Designing a minibinder against a Pseudomonas immunity protein

The target was the Immunity MXAN-0049 protein domain-containing protein from Pseudomonas.

Target sequence: MTKLYLLEISNNYPESHWFKFKHPEGVDAIEFSQSKKIDTEIETTFEKNSKKTSSKILEHDFFFSDGPNFISPKFSDLIRSEQITGLQLMATSIAINKEIHTGYNIFVVTNKRNCFNEKKSSFEPLLPYLPDGPRKYTSISLDQMTTHDTDVFRAQEDFTRIIVSQRFRDLCLSNNLNGLKFVE

Starting binder sequence: MKEEWKKLADKIVDDVYEALKEKYKNFTEKKKEKLKEIVFESLSNRKNPELSELGIAYVVKFKAQKIEQFVR

Every structure and binding outcome described here was computed rather than measured.

1. The first variant, Q65K, was a far poorer predicted binder than the starting design, which remained the template. In the binder's third helix, Q65 had rested against target T160; with lysine there, the binder could not be placed reliably. A longer, positively charged side chain may have been unwelcome so near target R161.

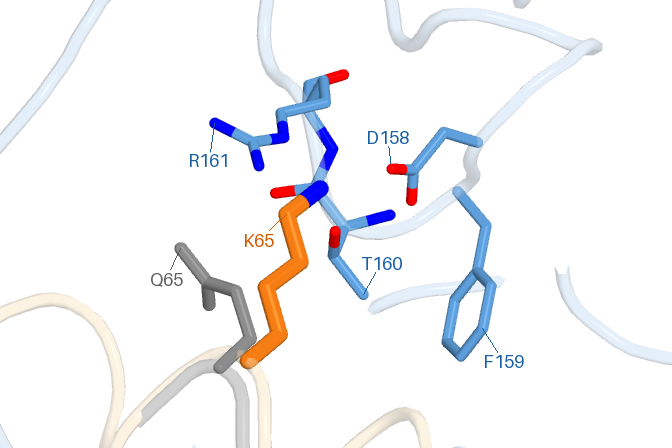
Q65K laid onto the template's pose near target T160 and R161, with the old side chain gray, the new one orange and target residues blue. Each close-up shows one of several predicted models, with close polar atoms joined by dashes; the discussion ignores those that don't recur across predictions.

2. K63Y, also in the third helix, was predicted to improve binding. The lysine had hydrogen-bonded to the backbone of target D66, whereas the tyrosine lay against target I30. Elsewhere, binder K34 gained contact with target W18, and binder N45 with target V27. An aromatic ring probably covered this partly nonpolar surface better than a flexible, charged chain. This variant became the template.

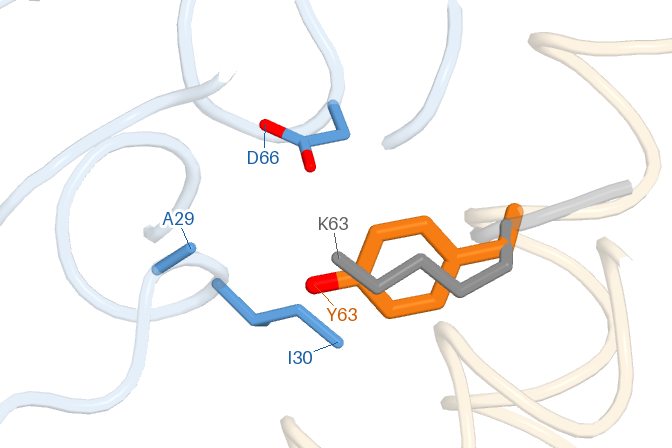
K63Y beside target A29, I30 and D66.

3. The pair R46N/Y58L was predicted to be deleterious and was dropped. Binder loop residue R46 had no stable partner in this template, and asparagine only grazed target D28. In the third helix, Y58 had covered target G133 and P134, while leucine reached only P134. Binder L54 picked up G133, but binder Q69 lost target F64. A flat ring may fit a glycine-proline stretch better than a branched side chain, although neither substitution was tested alone.

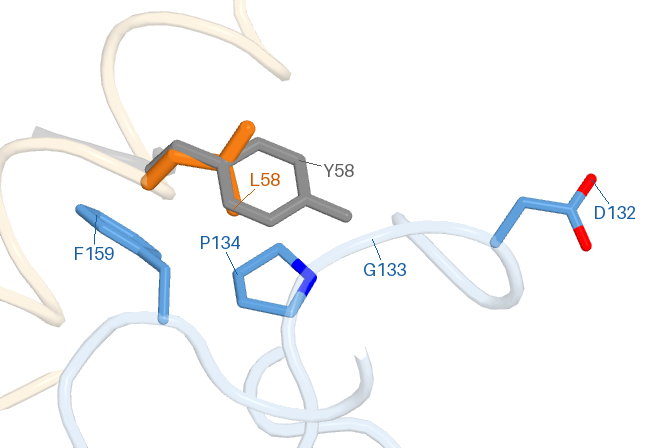
Y58L with target D132, G133, P134 and F159.

4. A57E/I67T was predicted to impair binding severely, so the template stayed. Both positions lie in the third helix, where A57 had touched target P134 and I67 had touched target W18. No dependable arrangement of the complex emerged for the variant. Glutamate may have crowded the proline, or the smaller, more polar threonine may have been a poor partner for the tryptophan; the two effects could not be separated.

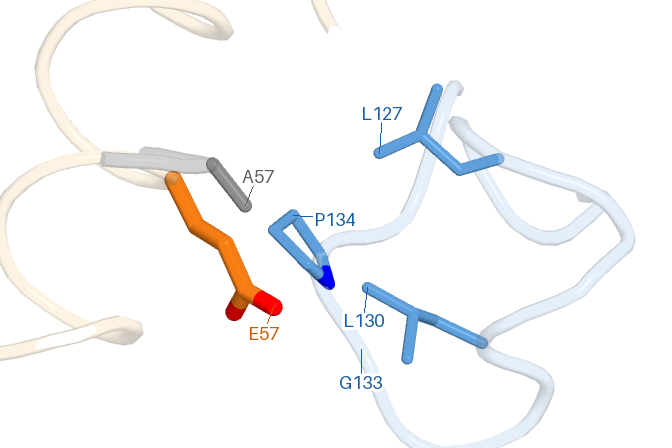
A57E among target L127, L130, G133 and P134.

5. With N45H/F62L, the design was a better predicted binder. In the second helix, N45 had lain along target G26, V27 and D28. Histidine kept a backbone hydrogen bond with G26 while reaching target H23 and hydrogen-bonding to target E25. In the third helix, leucine retained the phenylalanine's contacts with target I30 and F159 but gave up S33. Binder K34 also gained a salt bridge to target E15, and binder Y58 met target F159, although binder S42 lost its hydrogen bond to target D28. The benefit could have come from either substitution or from these wider adjustments. Both were carried forward with K63Y as the new template.

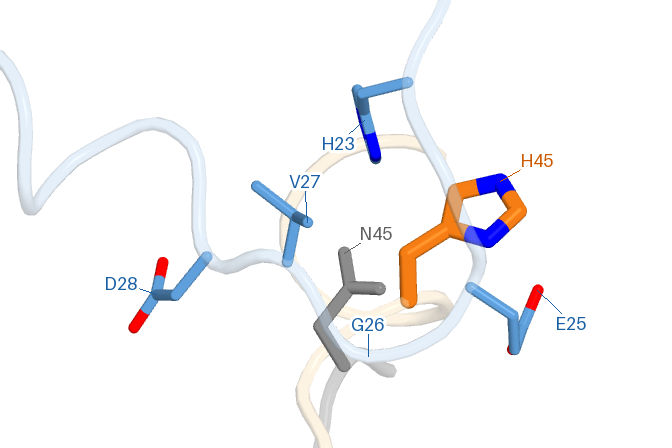
N45H alongside target H23, E25, G26, V27 and D28.

6. R46A/E53Y was predicted to be strongly deleterious and was not kept. In this template, binder R46 formed a salt bridge with target D28, and E53, in the third helix, leaned on target Y129 and L130. The variant's position on the target was left uncertain. Alanine cannot form that salt bridge, and tyrosine may have been too bulky at position 53, but either could account for the result.

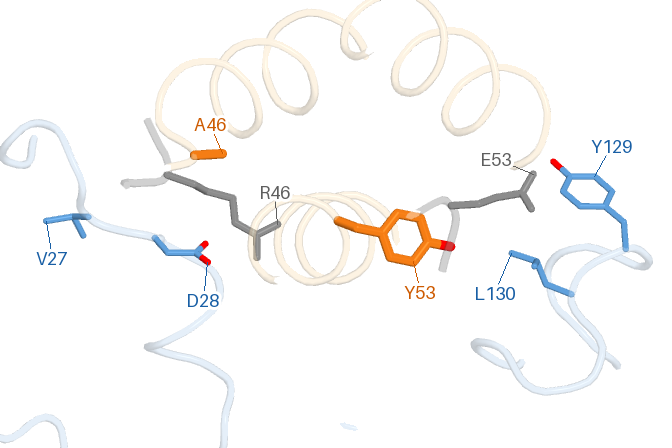
R46A and E53Y laid onto the template's pose, with target V27, D28, Y129 and L130.

7. Q65N was predicted to be neutral. Glutamine had contacted target T160 and R161; the shorter asparagine touched only T160 but added a hydrogen bond to it. Binder K23 gained a hydrogen bond to the backbone of target T138, while binder Q69 lost its packing against target I9. Together with Q65K, this suggested that the site accepts an uncharged amide of either length more readily than a positive charge. The template kept Q65.

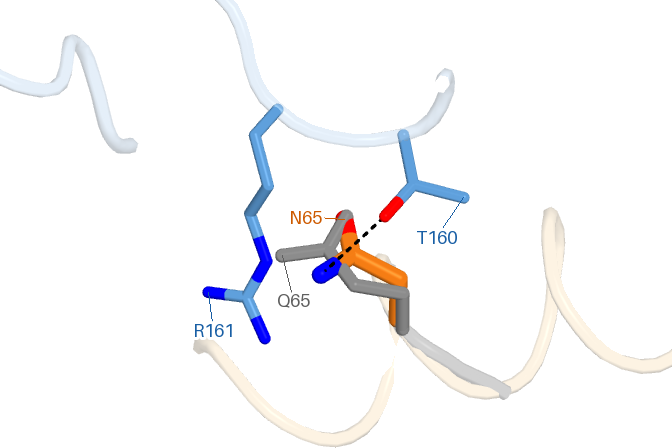
Q65N next to target T160 and R161.

8. The second-helix substitution E41L gave a poorer predicted binder and was set aside. Glutamate had only brushed target K20, and leucine found no lasting partner, so direct contacts explained little. Loss of a longer-range attraction to the lysine, or exposure of a hydrophobic side chain to water, might have contributed.

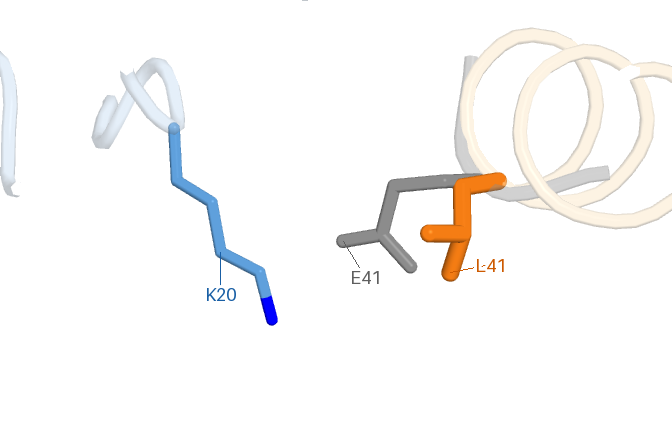
E41L and target K20.

9. Near the end of the third helix, Q69R was predicted to impair binding. Glutamine had touched target E8, I9 and F64 and hydrogen-bonded to the I9 backbone. Arginine still touched I9 and F64, but bonded to the backbone of target S10 and N11 instead. Meanwhile, binder K34 lost target E15 and W18, and binder Q65 lost target R161. Accommodating the longer side chain apparently cost more elsewhere than it earned locally, and Q69 was retained.

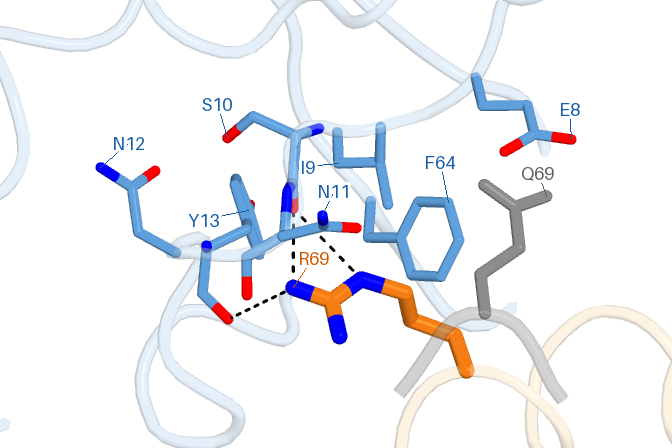
Q69R with target E8, I9, S10, N11 and F64.

10. K34S/K47Q made a much poorer predicted binder, leaving the template unchanged. From the second helix, K34 had paired with target E15 and lain against target W18; serine held neither. In the binder's loop, glutamine touched target G26 just as K47 had. The contacts pointed toward position 34, where lysine offers both a charged tip and a long nonpolar stem, though the paired substitutions left this unproven.

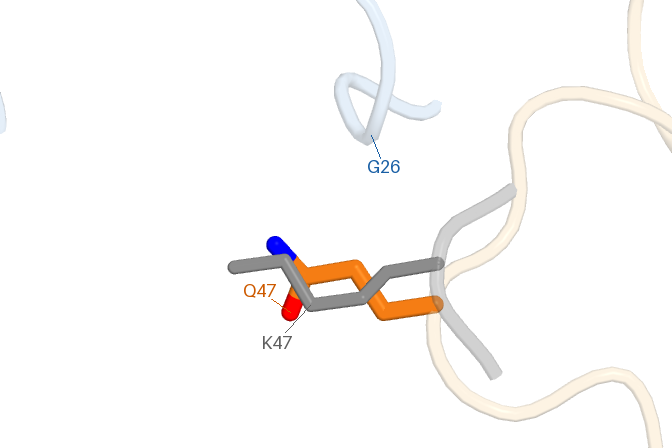
K47Q beside target G26.

11. K47Y/K66L was predicted to impair binding greatly and was discarded. Tyrosine lost the loop's contact with target G26. In the third helix, K66 had run along target W18 and F64 and hydrogen-bonded to the backbone of target G67, whereas leucine made only glancing contact with target S33, F64 and F159. Binder K34 and I38 also lost contacts, evidently without enough compensation from gains at binder L20 and Y63. Leucine lacks lysine's reach and hydrogen-bonding tip, a plausible cause, but K47Y may have contributed too.

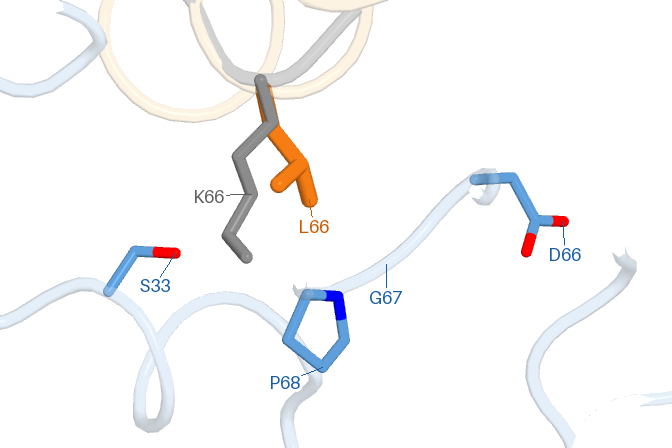
K66L near target S33, D66, G67 and P68, with the old binder laid onto the new pose.

12. Together, D15N/E53K were predicted to be highly deleterious, and neither was adopted. Both original residues had engaged target Y129: D15, in the first helix, through a hydrogen bond and packing, and E53 through packing that extended to target L130. The variant yielded no trustworthy binding geometry. Removing one negative charge and reversing another may have unsettled the hold on this target loop.

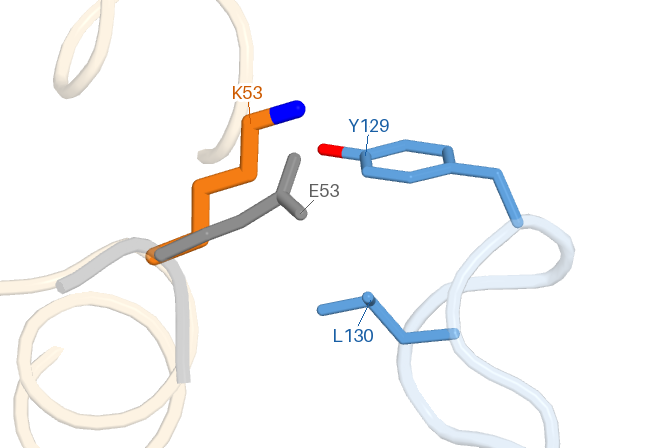
E53K with target Y129 and L130.

13. F70Y was a far poorer predicted binder than the template. Near the end of the third helix, F70 had nestled among target I9, Y13, E15, W18 and F64. Tyrosine adds only a hydroxyl group, yet the complex could no longer be modelled with confidence. This largely nonpolar pocket probably lacked the room or the hydrogen-bonding partner that the hydroxyl needed. Phenylalanine stayed.

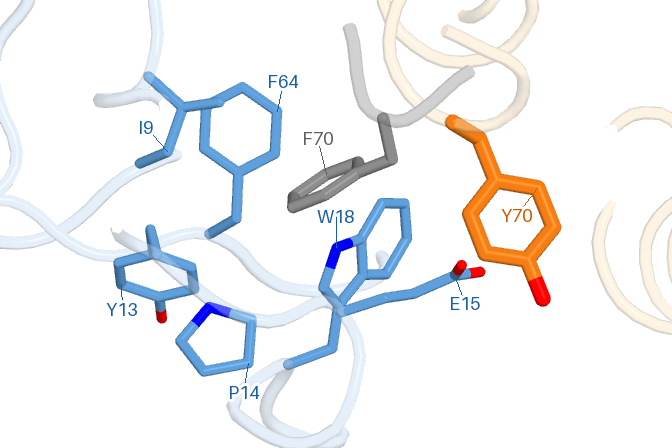
F70Y laid onto the template's pose, among target I9, Y13, P14, E15, W18 and F64.

14. K61L, in the third helix, was predicted to leave binding essentially unchanged. Lysine had formed a salt bridge with target D158 and a hydrogen bond to the backbone of target R135, but sat near the like charge of target R161. Leucine gave up those polar interactions, kept target L126 and T160, and exchanged target P134 for K136 and F159. New packing and relief from repulsion may have balanced the lost bonds. The template kept K61.

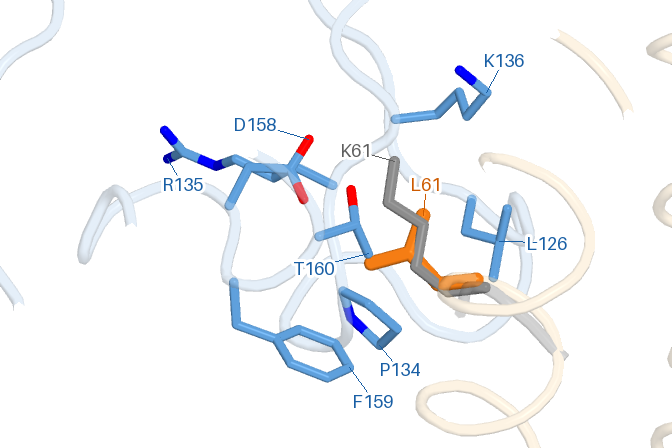
K61L surrounded by target L126, P134, R135, K136, D158, F159 and T160.

15. In the second helix, K34T/I38V was predicted to be severely deleterious and was not carried forward. Threonine lost the lysine's contacts with target E15 and W18. Valine kept the isoleucine's contact with target D66 but no longer reached W18, and binder H45 lost its backbone hydrogen bond with target G26. As in the variant containing K34S, shorter side chains withdrew from E15 and W18, suggesting that this patch mattered.

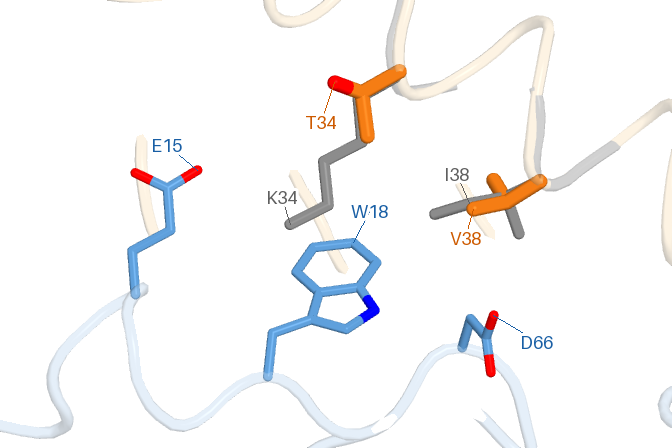
K34T and I38V with target E15, W18 and D66.

16. S44V/K61M was predicted to impair binding sharply, and the template stood. In the second helix, serine and valine alike only skimmed target E25. Methionine lay against target L126, P134, D158, F159 and T160 without the lysine's salt bridge or hydrogen bond. Because K61L had shed the same bonds with little predicted effect, their loss alone did not explain the outcome. Methionine may have fitted less well than leucine, or valine, which branches close to the backbone, may have strained its helix.

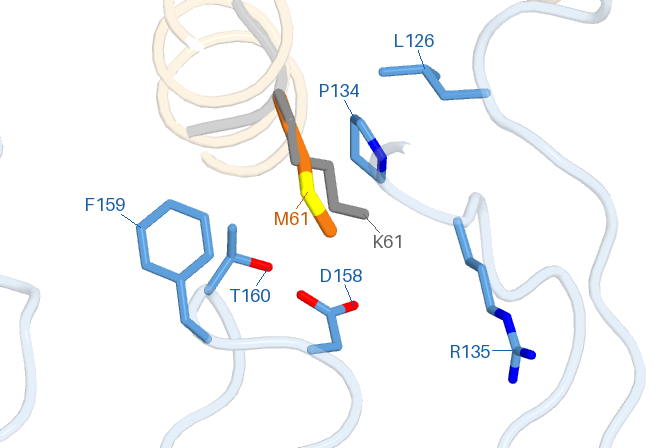
K61M among target L126, P134, R135, D158, F159 and T160.

The best design overall was variant 5, carrying N45H/F62L/K63Y. It was a far better predicted binder than the starting design, and its interface was modelled with confidence.

Final binder sequence: MKEEWKKLADKIVDDVYEALKEKYKNFTEKKKEKLKEIVFESLSHRKNPELSELGIAYVVKLYAQKIEQFVR

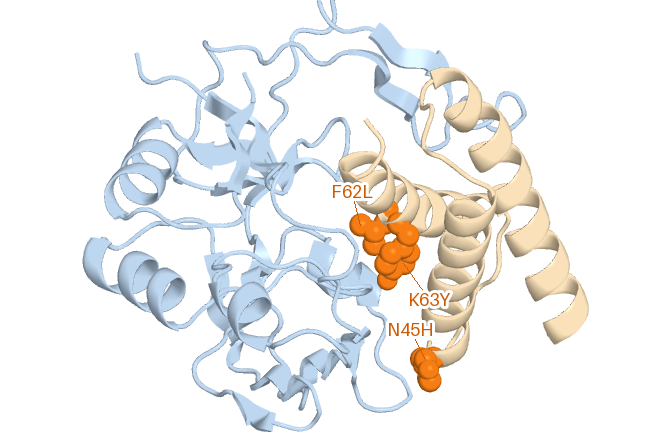
The final complex, with the target pale blue, the binder pale orange and the side chains that differ from the start as orange spheres.

For this target, the predictions favored an interface carried mainly by the binder's third helix. Phenylalanine at 70 filled the pocket around target Y13, W18 and F64, supported by lysine at 66 and glutamine at 69. Alanine at 57 and tyrosine at 58 covered target P134, and leucine at 62 met target I30 and F159. Tyrosine was preferred to lysine at 63, although in the final model it engaged target D66 rather than I30. Position 65 accepted either uncharged amide, and position 61 either lysine or leucine.

On the other helices, the favored design kept the long side chains of K34 and I38 against target W18, with K34 also pairing with target E15. Histidine at 45, tested only together with F62L, reached target H23 and E25. Binder D15 joined the third helix's E53 at target Y129, and binder loop residue R46 paired with target D28.

The predictions argued against lysine at 65, arginine at 69, tyrosine at 70 and leucine at 41. Less certainly, because the substitutions came in pairs, they also disfavored shortening binder residues 34, 38, 58 or 66, enlarging residue 57, replacing R46, removing the acidic side chains around target Y129, or combining S44V with K61M.